# Editing a minibinder against a STAS domain-containing protein

The target is a STAS domain-containing protein from Pirellulaceae, possibly a single domain of it: MVPSRREKTDIRLDDSVLVVAPTTKSISTRKHAKYFSADVAEHLTPTAVSRLRRVVIDLSGVQWVSSAGLNELIHLHSLARSAGTEMHLLGVCEAIRDVLRITRLERIFDVELSSWESASRSAEELNPSAS

The starting design is a 64-residue minibinder: PNTVPGIEPSINKYDNGGIIEYLILFFDEKTDEMVMISYMLEAKTEKEALELGYKELREYLARQ

Predicted complex (target, then binder):
Amino acid sequence: MVPSRREKTDIRLDDSVLVVAPTTKSISTRKHAKYFSADVAEHLTPTAVSRLRRVVIDLSGVQWVSSAGLNELIHLHSLARSAGTEMHLLGVCEAIRDVLRITRLERIFDVELSSWESASRSAEELNPSAS
Amino acid sequence: PNTVPGIEPSINKYDNGGIIEYLILFFDEKTDEMVMISYMLEAKTEKEALELGYKELREYLARQ
């Protein structure tokens, strides 16, 4: 296996919805955040976006996003909006949700309030029953 | 001349119903930690938005 200098991002198209998932547990360094945003931005050109109804950033496997990561998410949101599509965050854990709330970015991202937020209202739902 | 050493801005432009707004993140160059966000800056140019954002940043830092 050839080691990569940059983190891979899982990108797929599902019926006019671009679904993007970081393959790491965190978006920590400035370099890592830039690689992630560059991968997504390739799909946010005006030509590419004409085929898209929405962009979903799936953070369900992500436990932490640094300030650099947050900056890149904001940049991508600005890009998506200027290209005429919506960007939503999915699977945002409580730690990341707290950062978005403290920085007052929840309304900008229009965070998809998934099962994670519902699970956070009940401590029992923080324990995976399938494991 | 209005910059703050060691703090780097990232500026983003939004068209909000014909009204241009800027969102600026200020982060520490060494740690990549966010220091402050300035948003809903109604400015005519990116340069003007940065000037307003740095004014807010300096006021914020003075309160620390």

The site on the target combines helical residues (R30, S67, A68, N71, I74, H75, H77, S78, R81, I102 and T103) with loop residues (R104, L105, R107 and I108). It offers hydrophobic side chains, polar groups and several arginines.

All structures and changes in binding described here are computed, and none has been checked by experiment. Each round edits the parent sequence, the best design up to that point. The first parent is the starting design, which has no reliably modelled position on the target.

## Round 1: N12S

The predicted effect of N12S is unfavorable for binding. The edit shortens a polar side chain in the binder's first strand. Neither version settles on the target, so contacts cannot explain the difference, and N12 stays.

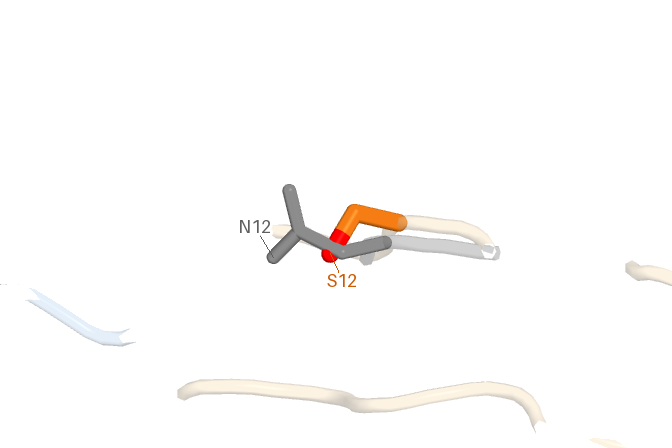
N12S, with the old binder laid onto the new pose and no target residue near enough to draw; close-ups show old side chains in gray, new ones in orange and target residues in blue. Here and below, any dashes link polar atoms that lie close in one sampled model; only those that persist from model to model count as bonds in the text.

## Round 2: I37P

The binder bearing I37P is predicted to engage the target far more tightly than the parent sequence does. A defined complex emerges, with this loop proline resting against target R104. Proline restricts backbone rotation and may hold the loop in a shape that suits the target. I37P is carried forward.

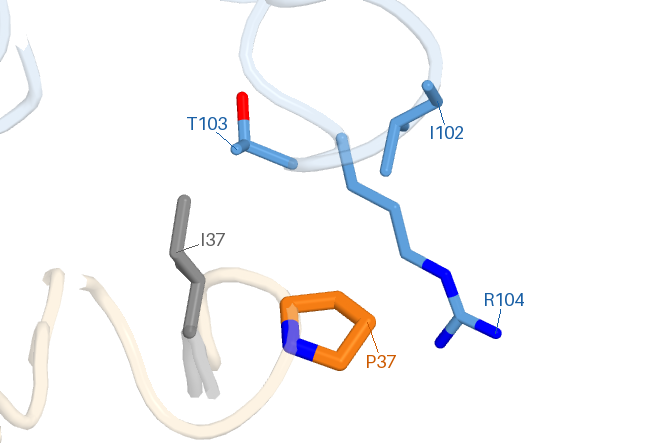
I37P beside target I102, T103 and R104, with the old binder laid onto the new pose.

## Round 3: S38T

S38T yields a much looser binder in the model. In the parent sequence, loop residue S38 pairs backbone to backbone with target T103, hydrogen-bonds to the backbone of T103 and R104, and lies against L105. Threonine keeps the hydroxyl, yet the complex is no longer well defined. Its extra methyl group may crowd this close approach, and the edit is dropped.

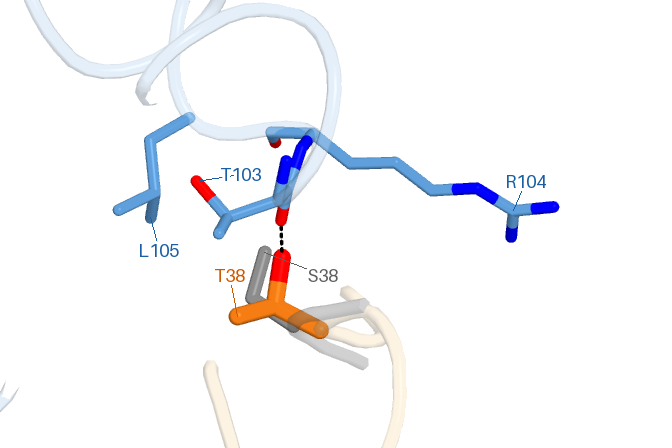
S38T beside target T103, R104 and L105.

## Round 4: S38D

Relative to the parent sequence, S38D is expected to bind far worse. Serine's loop contacts give way to an uncertain placement. Aspartate is larger and charged, and probably cannot replace a hydroxyl that can donate hydrogen bonds to backbone carbonyls. S38 stays.

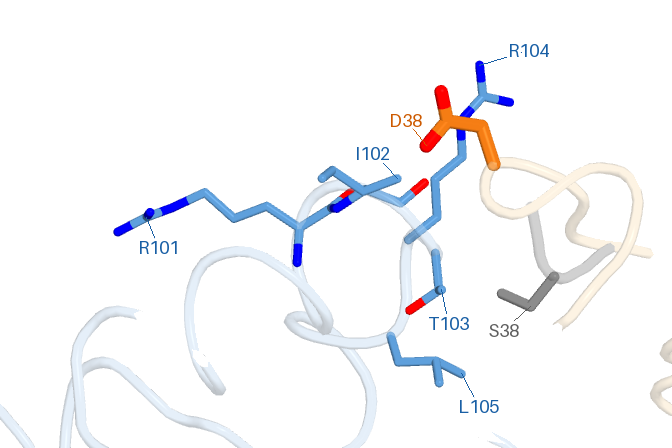
S38D laid onto the earlier pose, beside target R101 through L105.

## Round 5: N12Y

With N12Y, computed target engagement improves greatly. Binder N12 touches target I74 and S78, whereas tyrosine lies against I74 and H75 and hydrogen-bonds to both the side chain and backbone of N71. A broad ring with a polar tip seems well matched to this mixed helical surface. The gain comes despite the loss of hydrogen bonds from binder K13's backbone to target S78 and from binder S38 to target R104's backbone. N12Y joins I37P in the parent sequence.

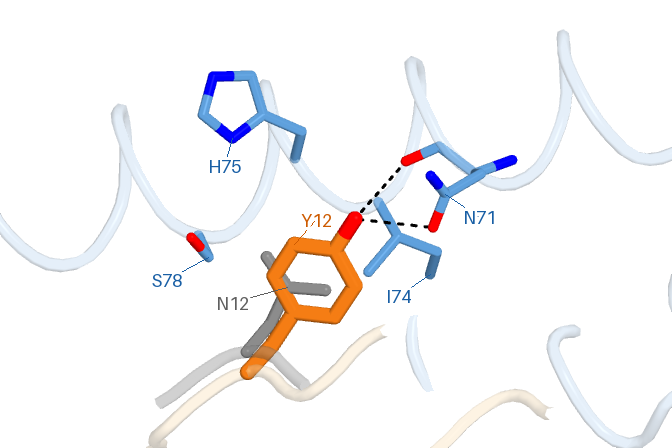
N12Y beside target N71, I74, H75 and S78.

## Round 6: M40N

The M40N variant, as modelled, appears to be a much weaker binder. M40, in the binder's third strand, leans on target I108, while the asparagine variant finds no dependable placement. A short polar amide is probably a poor partner for that hydrocarbon side chain. M40 stays.

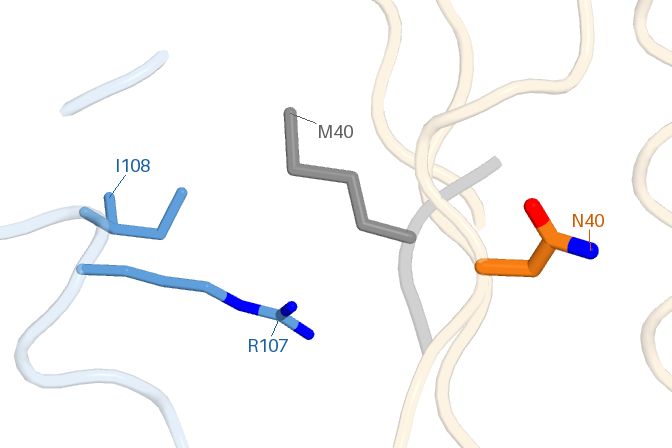
M40N laid onto the earlier pose, beside target R107 and I108.

## Round 7: S38K

The predicted effect of S38K is strongly unfavorable. Serine's hydrogen bonds to target T103 and its contact with L105 are replaced by an ill-defined complex. Lysine is probably too long for this spot, and it brings positive charge toward target R104 and R107. The edit is dropped.

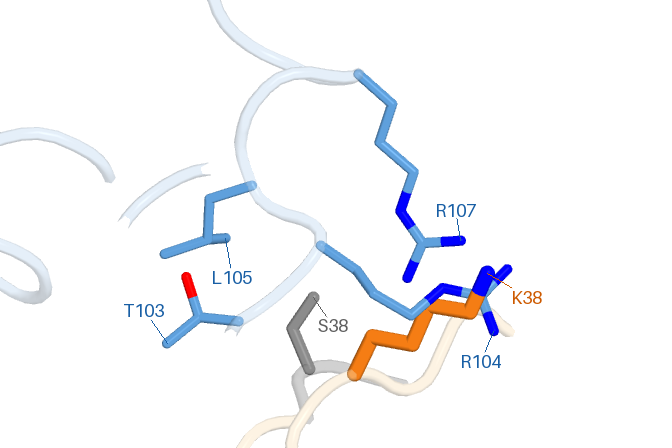
S38K laid onto the earlier pose, beside target T103, R104, L105 and R107.

## Round 8: Y14Q

The binder bearing Y14Q is predicted to hold the target far less tightly than the parent sequence does. Y14, in the first strand, hydrogen-bonds to target H77 and lies against H77 and R81. Glutamine can also form hydrogen bonds, but the model cannot place this variant securely, which suggests that the flat aromatic surface matters. Y14 stays.

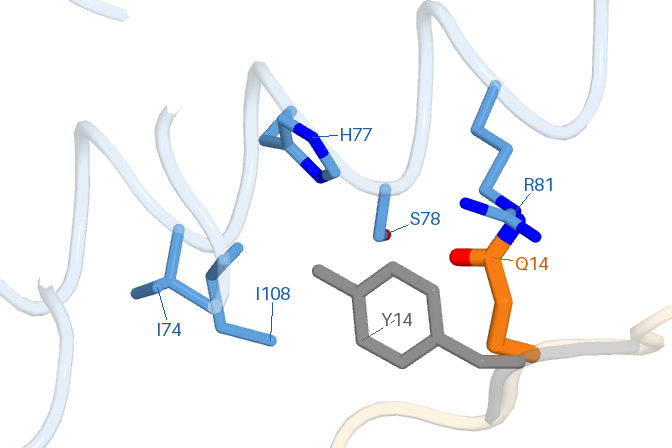
Y14Q laid onto the earlier pose, beside target I74, H77, S78, R81 and I108.

## Round 9: F27Y

F27Y yields a much looser binder in the model. F27, in the second strand, rests on target S67 and N71, whereas tyrosine keeps no consistent contact. The added hydroxyl may make the side chain too long or too polar here. Binder S38 regains its hydrogen bond to target R104's backbone, but this does not compensate, and the edit is dropped.

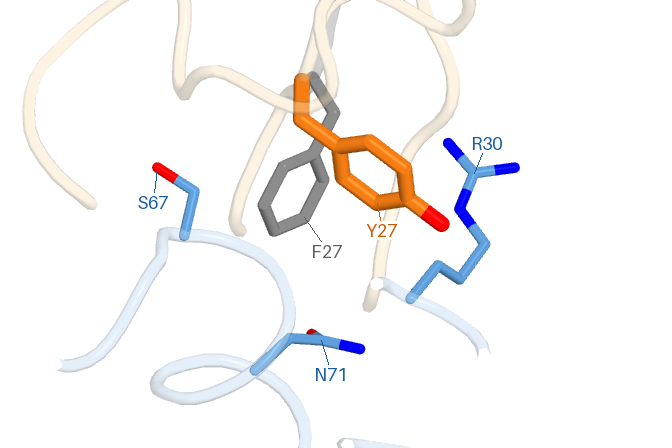
F27Y beside target R30, S67 and N71.

## Round 10: P37M

Relative to the parent sequence, P37M is expected to bind far worse. Binder P37 nestles against target T103 and R104, and with methionine the complex loses definition. Isoleucine also leaves it undefined, so proline's shape and rigidity probably matter more than hydrophobicity alone. P37 stays.

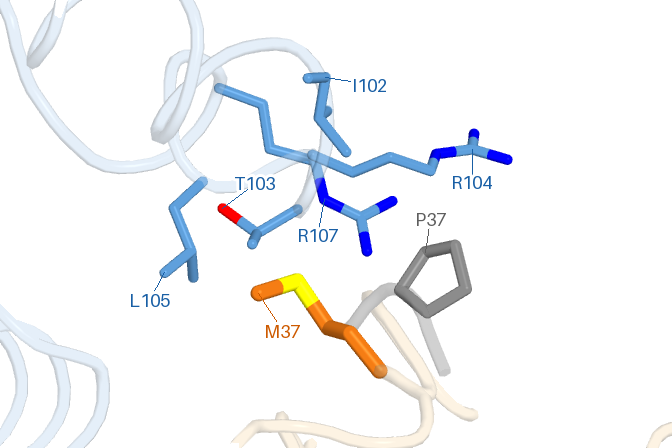
P37M laid onto the earlier pose, beside target I102 through L105 and R107.

## Round 11: S38R

With S38R, computed engagement falls sharply. Serine's close fit against target T103 and L105 again gives way to an uncertain placement. Threonine, aspartate, lysine and arginine differ in charge but all exceed serine in size, making limited room the simplest inference. S38 stays.

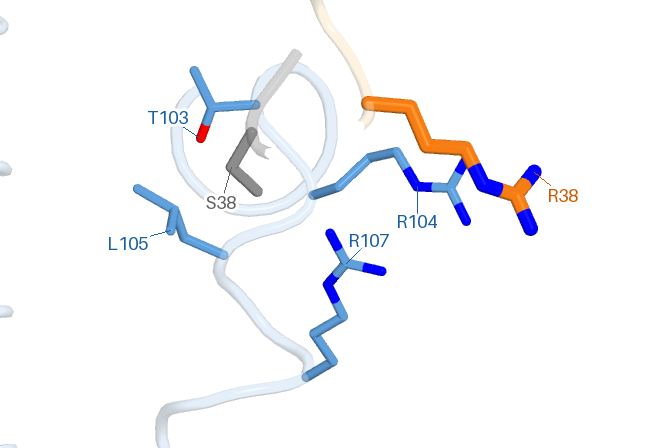
S38R laid onto the earlier pose, beside target T103, R104, L105 and R107.

## Round 12: M40F

The M40F variant, as modelled, appears to be a much weaker binder. Phenylalanine keeps methionine's contact with target I108. Elsewhere, binder L25 reaches target I74, and binder S38 regains its bond to target R104's backbone. These contacts do not explain the decline, though a rigid ring may fit less comfortably than a flexible chain. M40 stays.

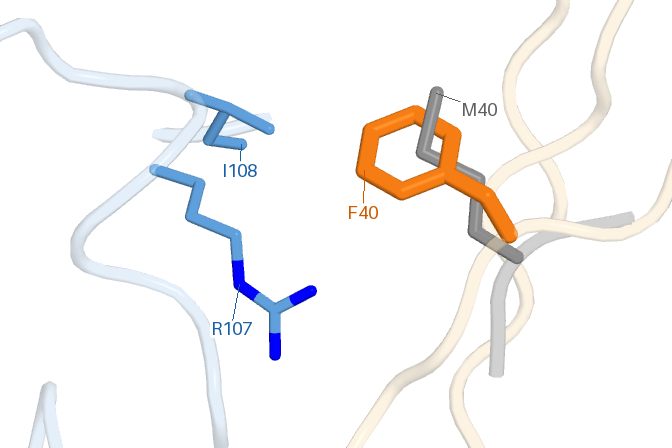
M40F beside target R107 and I108.

## Round 13: F27M

The predicted effect of F27M is favorable for binding. Methionine keeps phenylalanine's contact with target S67 but gives up the one with N71, so added contacts do not account for the gain. Taken with F27Y, this suggests that a slim, flexible side chain fits here more easily than a ring. F27M joins I37P and N12Y in the parent sequence.

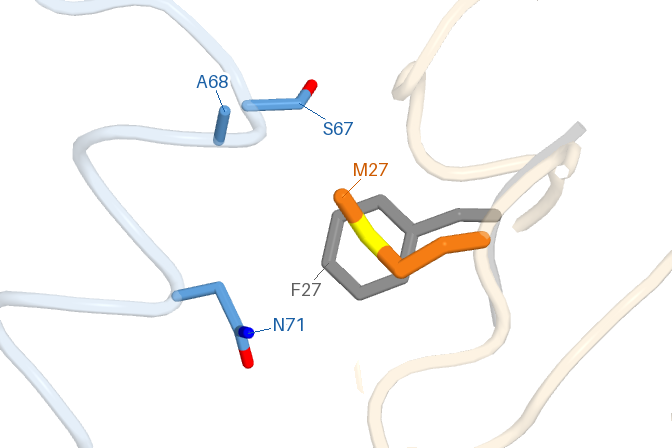
F27M beside target S67, A68 and N71.

## Round 14: N2P

The binder bearing N2P is predicted to engage the target about as tightly as the parent sequence does. In this loop near the binder's N-terminus, neither residue makes lasting contact with the target, so stiffening it probably matters little. The edit is not kept.

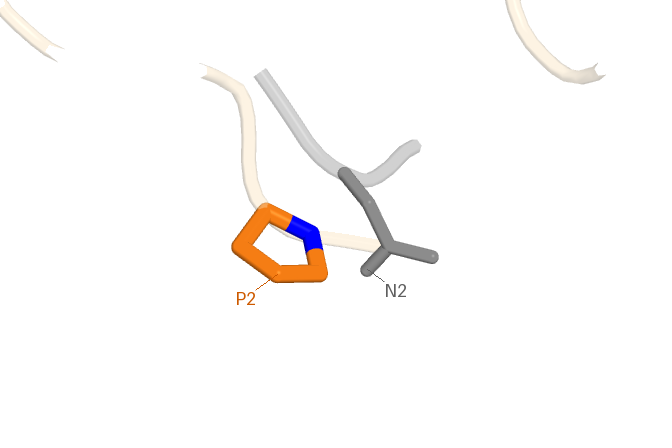
N2P, with no target residue near enough to draw.

## Round 15: R63N

R63N yields a binder roughly equivalent to the parent sequence in the model. It removes a positive charge from the binder's C-terminal helix, where neither side chain engages the target consistently. R63 stays.

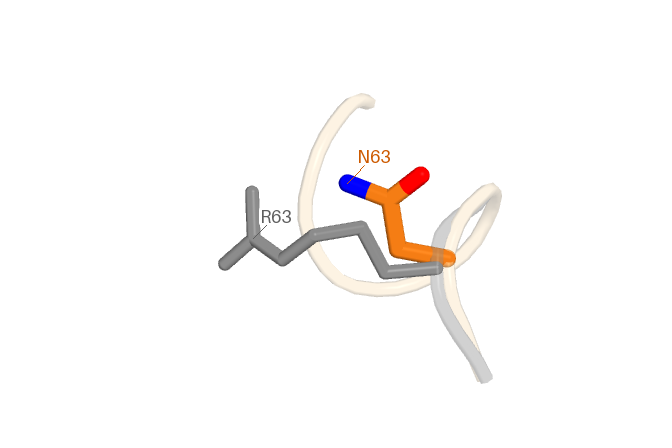
R63N, with no target residue near enough to draw.

## Round 16: E33D

Relative to the parent sequence, E33D is expected to bind about the same. Binder loop residue E33 hydrogen-bonds to target S67, which the shorter aspartate only grazes. That bond seems to contribute little, and the edit is not kept.

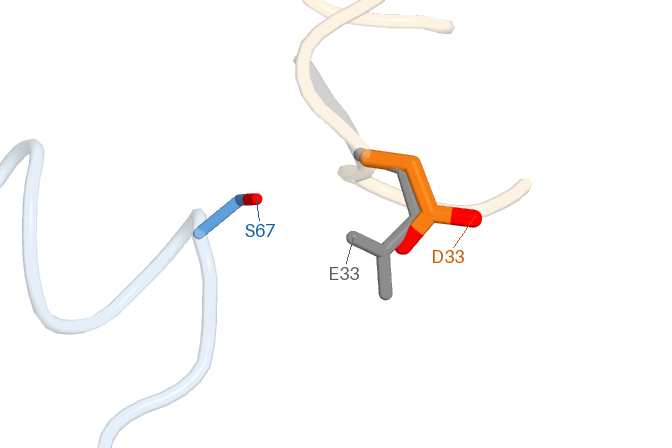
E33D beside target S67.

## The resulting design

The best design carries N12Y, F27M and I37P. It is predicted to bind far better than the starting design, with a confidently modelled interface.

Its sequence is: PNTVPGIEPSIYKYDNGGIIEYLILFMDEKTDEMVMPSYMLEAKTEKEALELGYKELREYLARQ

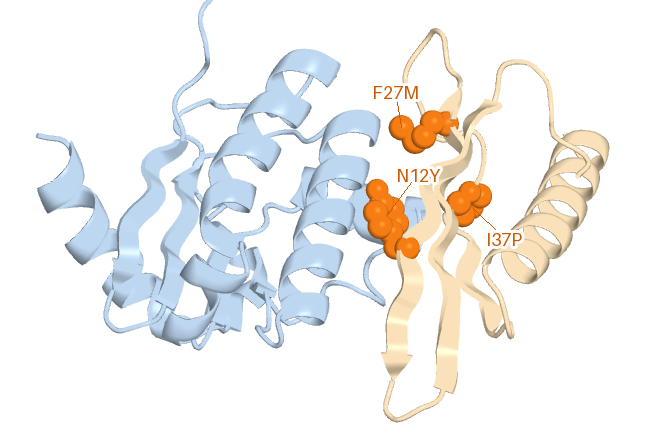
The whole final complex, with the target in pale blue, the binder in pale orange and side chains that differ from the start as orange spheres.

## What the target wants from a binder

Along the target's helix from N71 to R81, the predictions favor tyrosines at binder positions 12 and 14, each combining ring packing with hydrogen bonding. Binder S10 adds a hydrogen bond to target N71, while binder N16 and the backbone of D15 bond to target R81, although these positions are untested.

At target T103 through R107, they favor proline at binder position 37 and serine at 38. In the final model, this serine hydrogen-bonds to the backbone of T103 and R104 and also to R107.

For nonpolar packing, they favor flexible methionines at binder position 27, against target S67, and position 40, against target R107 and I108. Binder L23, also untested, lies between these regions against target I74, L105 and I108.

The predictions argue against enlarging binder S38, replacing P37 with isoleucine or methionine, using small polar residues at 12 or glutamine at 14, and placing tyrosine at 27 or asparagine or phenylalanine at 40. The edits tried at binder positions 2, 33 and 63 make little predicted difference.